A tryptophan set in a loop, with aspartates just before it in the chain, is the most distinctive residue of the site considered here. The target is a beta-xylosidase C-terminal Concanavalin A-like domain-containing protein from leotiomyceta, and the binder is a nanobody (VHH).

Target sequence: MFQVRLVLCQIFLWAMSFAPTPHATSAESQWKWLNYNASAISPIGEVITIHTPPDTDIWRPSLEKDNFTAPYLYTSIPTANFESVKVTVQADWKTLFDQGGLVITFPERQGHNYLQWIKAGVEFTDGAPYLGVVGTDRLSDWSLSPMLQGADTGTASIEIVRDGADAWVYAIEGTTRRALRQVTWAFGEGCSEKMHVGIYAAKPTRESGEGHEFDTLAVTFKAFSLKTKS

Starting nanobody: QVQLVESGGGVVQPGRSLRLSCAASGFPFSRFLTGWYRQAPGKQRELVAYIGKIGGAPRYADSVKGRFTISRDNSKNTMYLQMNSLKPEDTAVYYCARIERGYSGDDYWGQGTQVTVSS

The predicted pose of the binder on its target:
Amino acid sequence: MFQVRLVLCQIFLWAMSFAPTPHATSAESQWKWLNYNASAISPIGEVITIHTPPDTDIWRPSLEKDNFTAPYLYTSIPTANFESVKVTVQADWKTLFDQGGLVITFPERQGHNYLQWIKAGVEFTDGAPYLGVVGTDRLSDWSLSPMLQGADTGTASIEIVRDGADAWVYAIEGTTRRALRQVTWAFGEGCSEKMHVGIYAAKPTRESGEGHEFDTLAVTFKAFSLKTKS
Amino acid sequence: QVQLVESGGGVVQPGRSLRLSCAASGFPFSRFLTGWYRQAPGKQRELVAYIGKIGGAPRYADSVKGRFTISRDNSKNTMYLQMNSLKPEDTAVYYCARIERGYSGDDYWGQGTQVTVSS
Repeated sequence: MFQVRLVLCQIFLWAMSFAPTPHATSAESQWKWLNYNASAISPIGEVITIHTPPDTDIWRPSLEKDNFTAPYLYTSIPTANFESVKVTVQADWKTLFDQGGLVITFPERQGHNYLQWIKAGVEFTDGAPYLGVVGTDRLSDWSLSPMLQGADTGTASIEIVRDGADAWVYAIEGTTRRALRQVTWAFGEGCSEKMHVGIYAAKPTRESGEGHEFDTLAVTFKAFSLKTKS
Repeated sequence: QVQLVESGGGVVQPGRSLRLSCAASGFPFSRFLTGWYRQAPGKQRELVAYIGKIGGAPRYADSVKGRFTISRDNSKNTMYLQMNSLKPEDTAVYYCARIERGYSGDDYWGQGTQVTVSS
């Protein structure tokens, strides 16, 4: 047995040999909610608003403290088929750790006893909305970049792209594609055969003030695009 | 060991001022988001103000905006809360905290200092 099921994740080896021209994902994908009680619909061609309750997040600073409680609308695809995912996200980001954007997960990877994921979007911290990217192999690693466009409206466009064994995360700012983070473990050897891809919102911090402790954060998504090979 | 020690609480009349202090030790203070929470009897603990890491601006709950000022002196590992125009609704135990991302119950807390605003 040669290199194995790991080769299935190395799209360039087989795609260069046998693959026809890649094409956009059809609408037959089944979409599901995690941590949210609503009917699931495809976000493709839709404007979707998630009303996340407070006390929600996606974050693993230690193996004993693994938080995946945020509303997540996702579909499952073969990892080998993933090319890119993009969304435009908007909210009134005002409270510490308010979040919204993209999540991709790798539910079962050889040699791992914990979920691996990449989270990318807007996160309110340090008094302002930032573009945040978290790579979580074993533990969460967080990068922050200022919003160069859209901070005044709370609007950002985020893209996750496969490049060989790597994932790259970009901000889309007009015609400019600005790199935010490289994640070198996402599609390499031992990668998950299936992945989940979708949109999320989180509100880790409750509002202060009498009668506001259970206020939700409304996060709106549009222009969702998932590109795959078949 | 992470330690946070509040001081400066007391009993004051409405409209008066207090200044709370928080002495921090056991961690690189300037690298962490820190803030003040308060808890009134029978209520949940709520974030009152926080001050960002290098480059971050202070933020306040709407109920205290314009009346309270948070500041920090990284050379002394100390955070302050200047509380002006105090109201009876400000009566609570005030806690300084090192705010952990994503763990609302896992922030590092001081023991708290009582502030009572009454006639």

All structures are computed models of the two proteins together, and all binding outcomes are predicted from them, not measured. Residues are numbered sequentially along each chain, not by an antibody scheme. Each mutant is built on the current lead and compared with it, and its swaps carry forward only if it takes over as lead. The first lead is the starting nanobody, which the model cannot place reliably on the target.

## Mutant 1: positions 59, 101 and 103

Once R59->N/R101->F/Y103->D is in the sequence, predicted affinity is lower. The swaps remove two positive charges from CDR2 and CDR3 and add a negative one. Neither design has a dependable placement, so contacts cannot explain the decline.

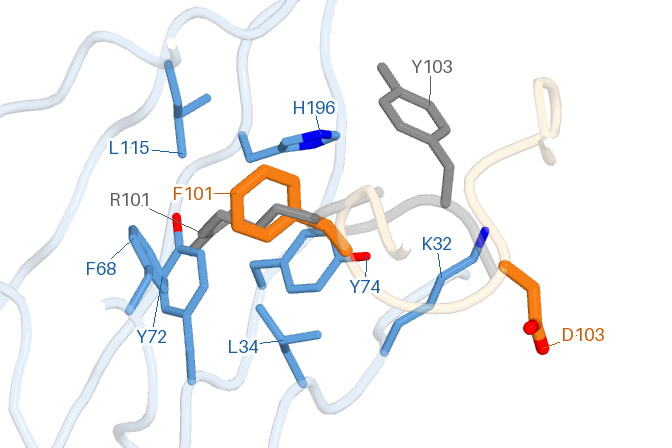
R101->F/Y103->D near target F68, Y72 and Y74, with the old binder laid onto the new pose, old side chains in gray, new ones in orange and target residues in blue. The close-ups each come from a single predicted structure, whose polar contacts are dashed; only those that persist from model to model count as bonds in the text.

## Mutant 2: position 101

R101->K in the binder weakens modelled binding to the target. Lysine keeps the positive charge in CDR3 but carries it on a smaller tip. The binding geometry stays uncertain, leaving no structural explanation.

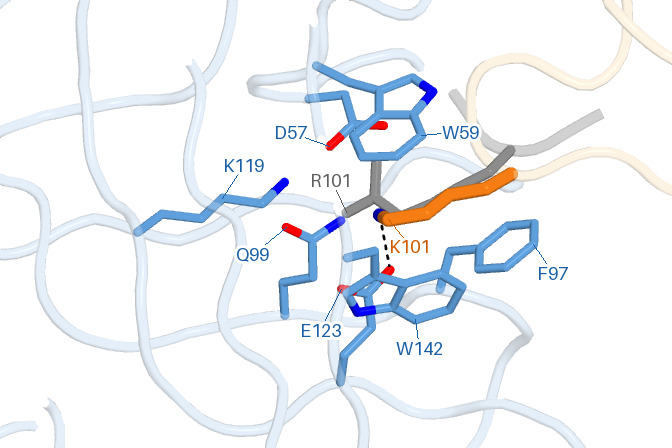
R101->K among target D57, W59, F97, E123 and W142.

## Mutant 3: positions 54, 56 and 103

According to the model, I54->L/G56->R/Y103->F likely diminishes binding. CDR2 receives a differently branched hydrophobic residue and a long cation, while CDR3 loses a hydroxyl. The nanobody still finds no settled position from which to judge these changes.

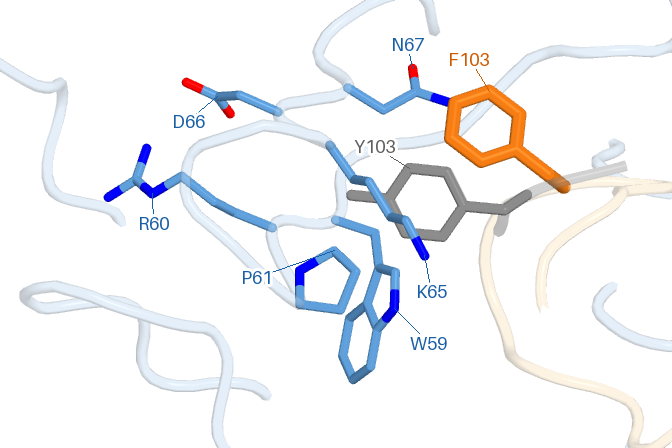
Y103->F beside target W59, P61 and K65.

## Mutant 4: positions 50, 54 and 57

The Y50->V/I54->K/A57->Y variant shows poorer predicted binding. It removes one aromatic ring from CDR2, introduces another and adds a charge. No trustworthy contacts are available, and the starting nanobody remains the current lead.

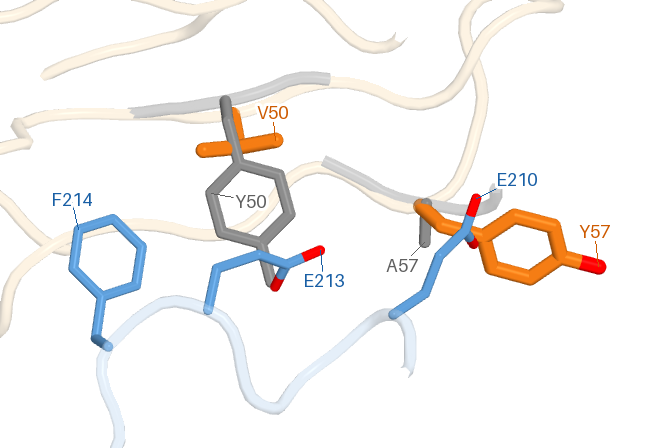
Y50->V/A57->Y near target E210, E213 and F214, with the old binder laid onto the new pose.

## Mutant 5: positions 28, 55, 57 and 101

With P28->T/G55->V/A57->T/R101->K in place, affinity is expected to be higher, and this mutant becomes the current lead. The complex is now well defined. Binder K101 lies against target W59, F97 and W142 and forms salt bridges with target D57 and E123, despite the nearby positive charge of target K119. Lysine plausibly suits this pocket by offering a hydrocarbon stem to the rings and a charged tip to the acids.

Binder V55 makes a backbone hydrogen bond to target D126, binder T57 grazes the same aspartate, and binder T28 has no lasting contact. Since R101->K alone is unfavorable in the starting sequence, the gain belongs to the combination.

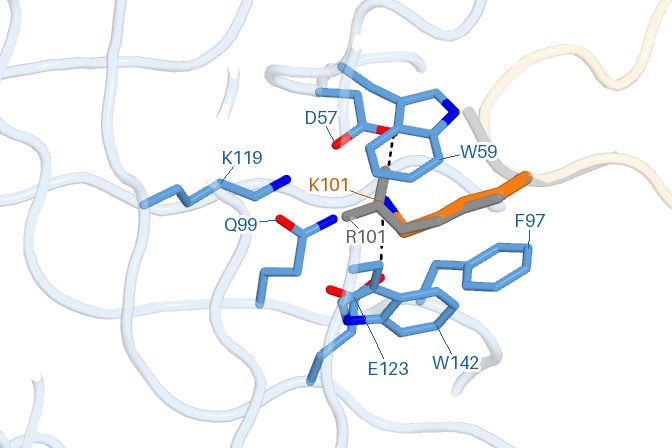
R101->K surrounded by target D57, W59, F97, K119, E123 and W142.

## Mutant 6: positions 33, 54, 100 and 103

L33->G/I54->Y/E100->D/Y103->L in the binder greatly weakens predicted binding, and the defined placement is lost. In the current lead, binder L33 rests on target L96 and F97, binder I54 on target D126 and Y130, and binder Y103 on target W59, P61 and K65. Binder E100 only brushes target F97. Disturbing three packing sites together may be too much, but no single swap can be blamed.

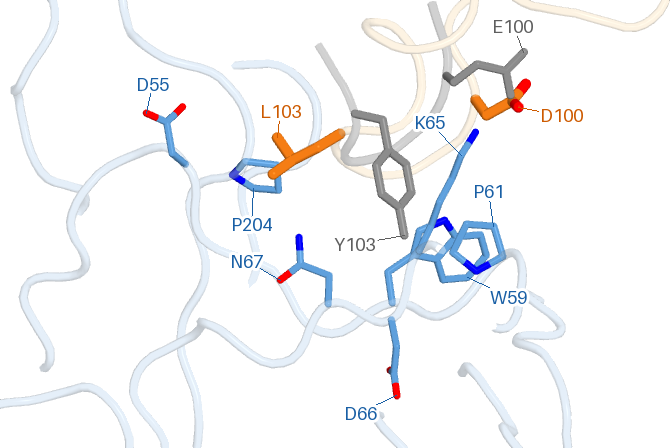
Y103->L/E100->D with target D55, W59, P61, K65 and P204.

## Mutant 7: position 103

The model indicates that Y103->L alone likely enhances binding, and the swap is kept. The tyrosine packs against target W59, P61 and K65 and hydrogen bonds to the K65 backbone. Leucine instead settles against target D55, T56 and P204, with a backbone hydrogen bond to target D57. The smaller side chain appears to fit this neighboring patch well enough to offset the loss of the salt bridge between binder K101 and target D57.

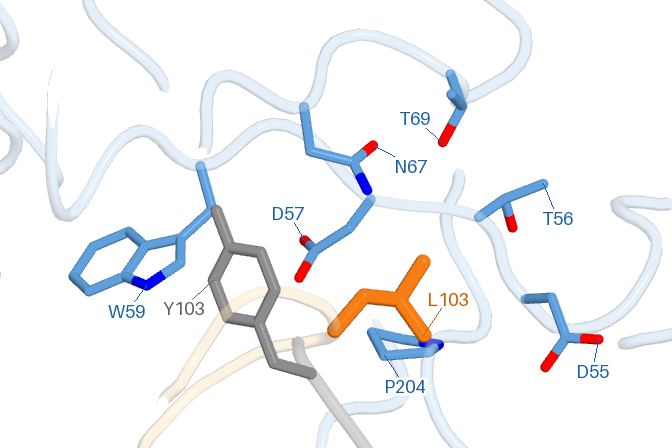
Y103->L beside target D55, T56, D57 and P204.

## Mutant 8: positions 59, 102 and 104

The R59->I/G102->R/S104->G variant shows poorer computed binding. Binder R102 gains a salt bridge with target D57 and leans on target W59, but it also approaches the like-charged target K119. Binder G104 loses the serine's hydrogen bond to the backbone of target K65, while binder I59 touches target D126 as well as G127. Repulsion and the missing bond may outweigh the added contacts, although the swaps are not tested separately.

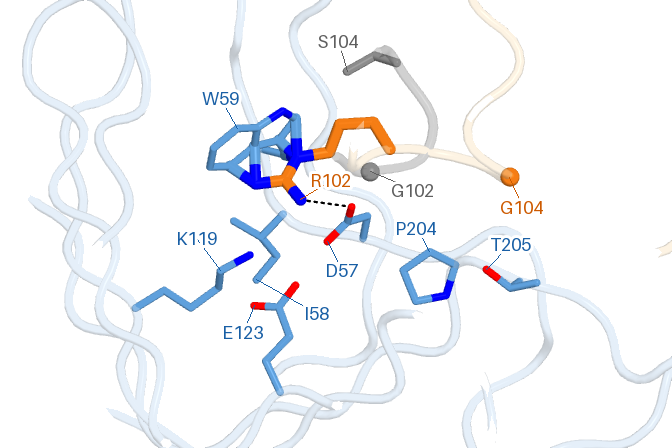
G102->R/S104->G near target D57, W59 and K119.

## Mutant 9: position 59

Once R59->W is in the binder, predicted affinity rises, making this the current lead. The arginine contacts only target G127. Tryptophan keeps that contact, adds packing against target F124 and hydrogen bonds to the backbone of target K94. Binder Y50 also comes to rest on target D126. The indole probably helps by supplying both a broad surface and a hydrogen bond donor.

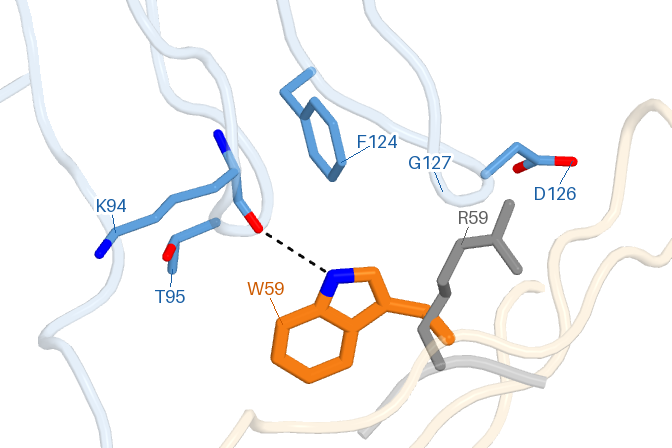
Binder R59->W with target K94, F124 and G127.

## Mutant 10: position 99

I99->L in the binder is predicted to weaken binding. Both isomers make only glancing contact with target L96 from CDR3, so the contacts do not account for the difference.

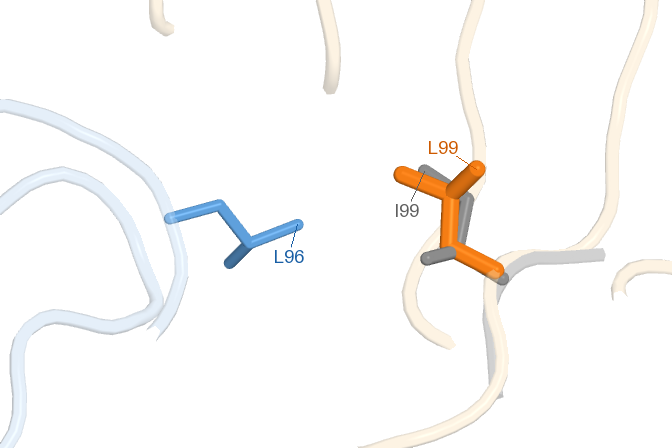
I99->L next to target L96.

## Mutant 11: position 103

From the modelled complex, L103->W likely diminishes binding. The leucine in the current lead contacts target D55, T56, D57, N67 and P204, whereas tryptophan retains only N67. Together with the earlier tyrosine, this suggests that large rings fit the patch less well than a compact aliphatic group.

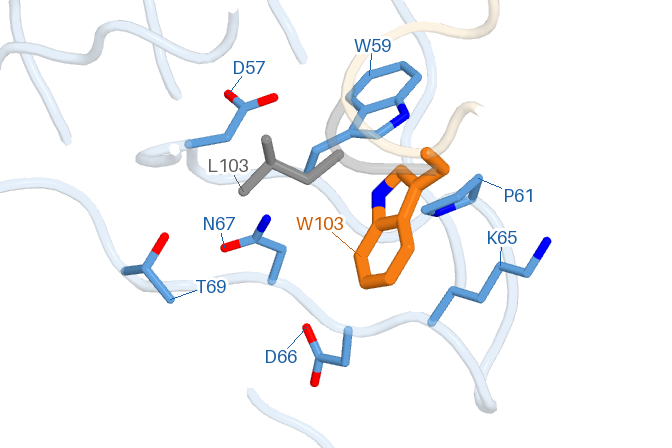
L103->W near target D57, W59 and N67.

## Mutant 12: positions 33, 50, 59 and 107

The L33->W/Y50->P/W59->Q/D107->E variant shows far poorer predicted binding and can no longer be placed with confidence. Tryptophan may crowd target L96 and F97, where binder L33 sits. Proline removes binder Y50, which packs against target L96 and D126 and hydrogen bonds to the G127 backbone. The binder also gives up its indole against target F124, while its D107 has no stable contact to lose. The individual costs are unresolved.

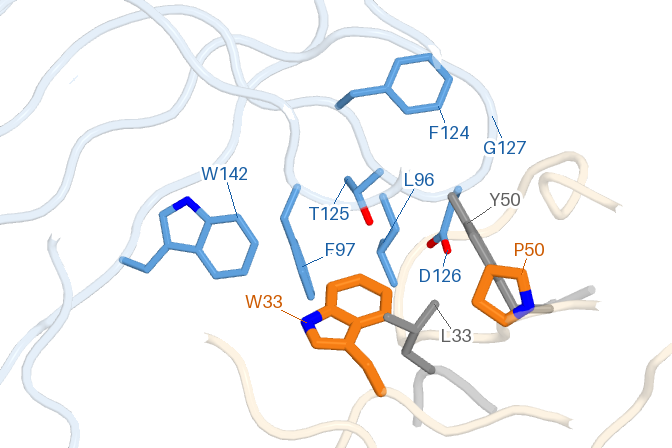
L33->W/Y50->P with target L96, F97, D126 and G127.

## Mutant 13: position 101

With K101->F in the sequence, expected affinity is much lower, and the model loses a clear binding arrangement. The lysine packs among target W59, F97 and W142, makes a backbone hydrogen bond to that W59 and pairs with target E123. Phenylalanine cannot form the salt bridge and is wider. Despite its aromatic lining, the pocket seems to prefer a slender cation.

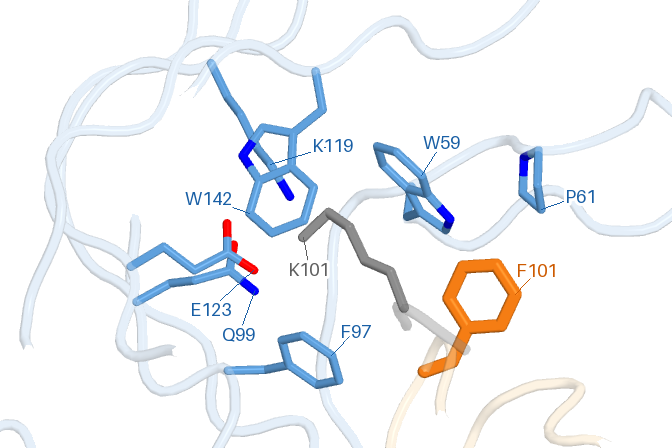
K101->F among target W59, F97, E123 and W142.

## Mutant 14: position 33

L33->H in the binder's CDR1 sharply weakens modelled binding. Histidine still meets target F97 and gains a hydrogen bond to target D126, but it leaves target L96, which binder I99 now packs against. Farther away, binder I54 loses target Y130, and binder L103 loses target T56 and D57. A polar ring beside this hydrophobic patch may shift the whole interface, at a cost that one hydrogen bond does not repay.

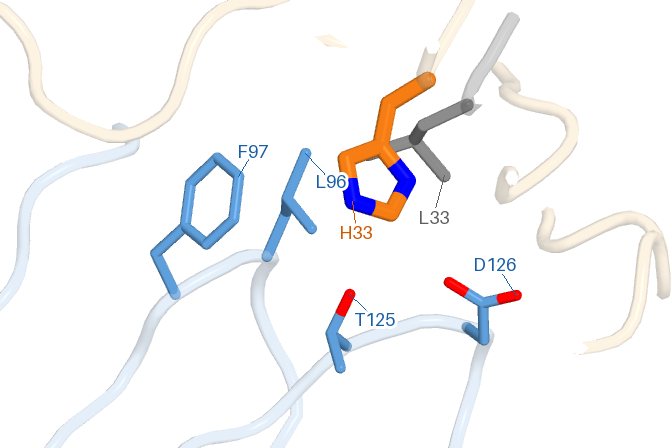
L33->H beside target L96, F97 and D126.

## Mutant 15: position 56

According to the model, G56->A likely has little or no effect on binding, and it is not carried forward. Either residue only skims target D126, so the added methyl apparently has little to engage. Binder L103 loses its packing against target D57 without evident penalty.

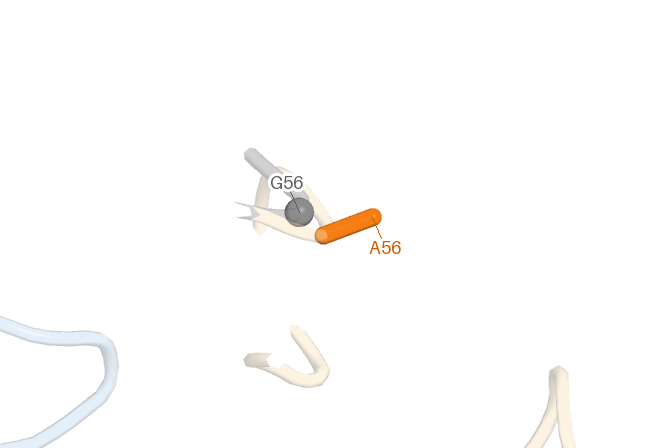
G56->A, with no target residue close enough to be drawn.

## Mutant 16: positions 52, 53 and 101

The G52->Y/K53->N/K101->F variant shows much poorer predicted binding, with no reliable placement. In the current lead, binder G52 lies just within reach of target D126, and binder K53 bonds to it through the backbone. K101->F again removes the salt bridge to target E123 and causes a large loss even alone, so the effect of the CDR2 swaps cannot be read.

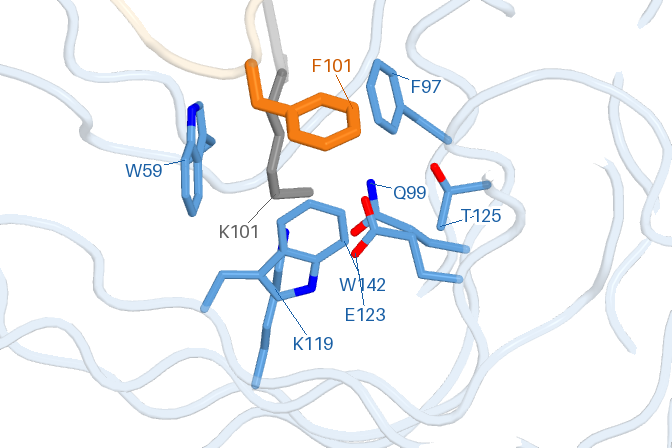
K101->F near target W59, F97, E123 and W142, with the variant laid onto the earlier design's pose.

## Mutant 17: positions 33, 59 and 106

Once L33->I/W59->D/D106->N is in the binder, predicted affinity is higher, and all three swaps are kept. Binder I33 holds target F97 but releases L96, which binder I99 takes up. Binder D59 retains target G127 while losing the tryptophan's contacts with target F124 and K94, and binder N106 lightly touches target K65.

Elsewhere, target D126 gains a backbone hydrogen bond from binder G56 and packing from binder T57, while binder L103 loses packing against target D57. A closer fit of CDR2 around D126 may explain the improvement, but no swap can be credited individually.

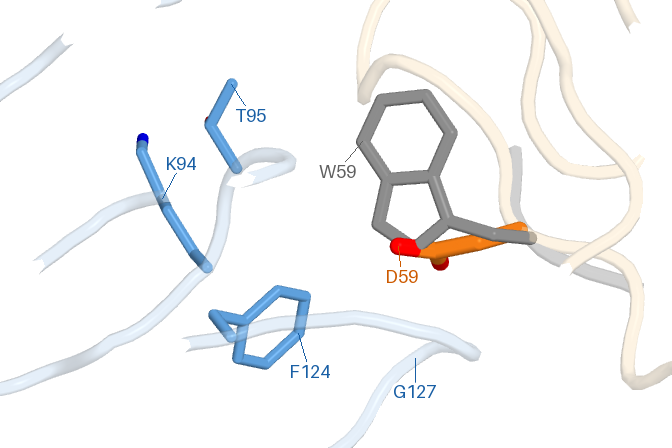
Binder W59->D with target K94, F124 and G127.

## What the target wants from a binder

Mutant 17 is the best design overall, with far better predicted binding than the start and a confidently modelled interface. It carries P28->T/L33->I/G55->V/A57->T/R59->D/R101->K/Y103->L/D106->N.

Final nanobody: QVQLVESGGGVVQPGRSLRLSCAASGFTFSRFITGWYRQAPGKQRELVAYIGKIVGTPDYADSVKGRFTISRDNSKNTMYLQMNSLKPEDTAVYYCARIEKGLSGNDYWGQGTQVTVSS

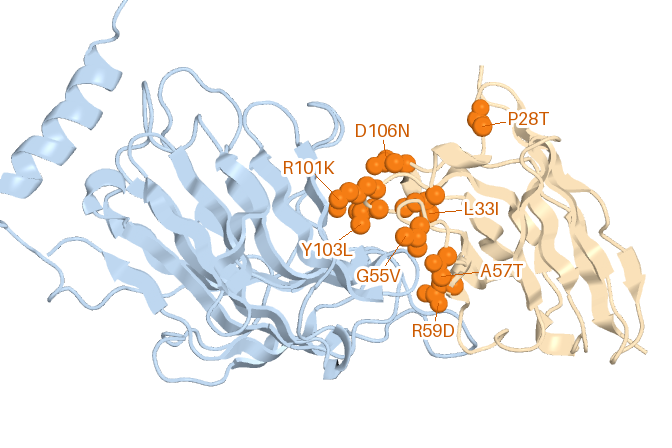
The final complex, with the target in pale blue, the binder in pale orange and side chains that differ from the start as orange spheres.

Once the nanobody has a defined placement, the predictions favor lysine at binder position 101, lying among target W59, F97 and W142 and paired with E123. They prefer leucine to tyrosine or tryptophan at binder 103, against target D55, T56, N67 and P204. At binder 33 they favor a branched aliphatic residue, leucine or isoleucine, against target F97.

The favored CDR2 surrounds target D126 with backbone hydrogen bonds from binder residues 53 to 56. Binder I54 covers target Y130 and L144, and binder Y50 and I99 cover target L96. Binder 59 appears more permissive, since tryptophan improves on arginine yet the best design carries aspartate. The unchanged framework adds salt bridges from binder K43 to target E210 and from binder D62 to target K94.

The predictions argue most strongly against phenylalanine at binder 101 and histidine at 33, and also against tryptophan at 103 and leucine at 99. A new salt bridge or hydrogen bond does not ensure a predicted gain, particularly when it brings like charges together or comes with lost packing elsewhere.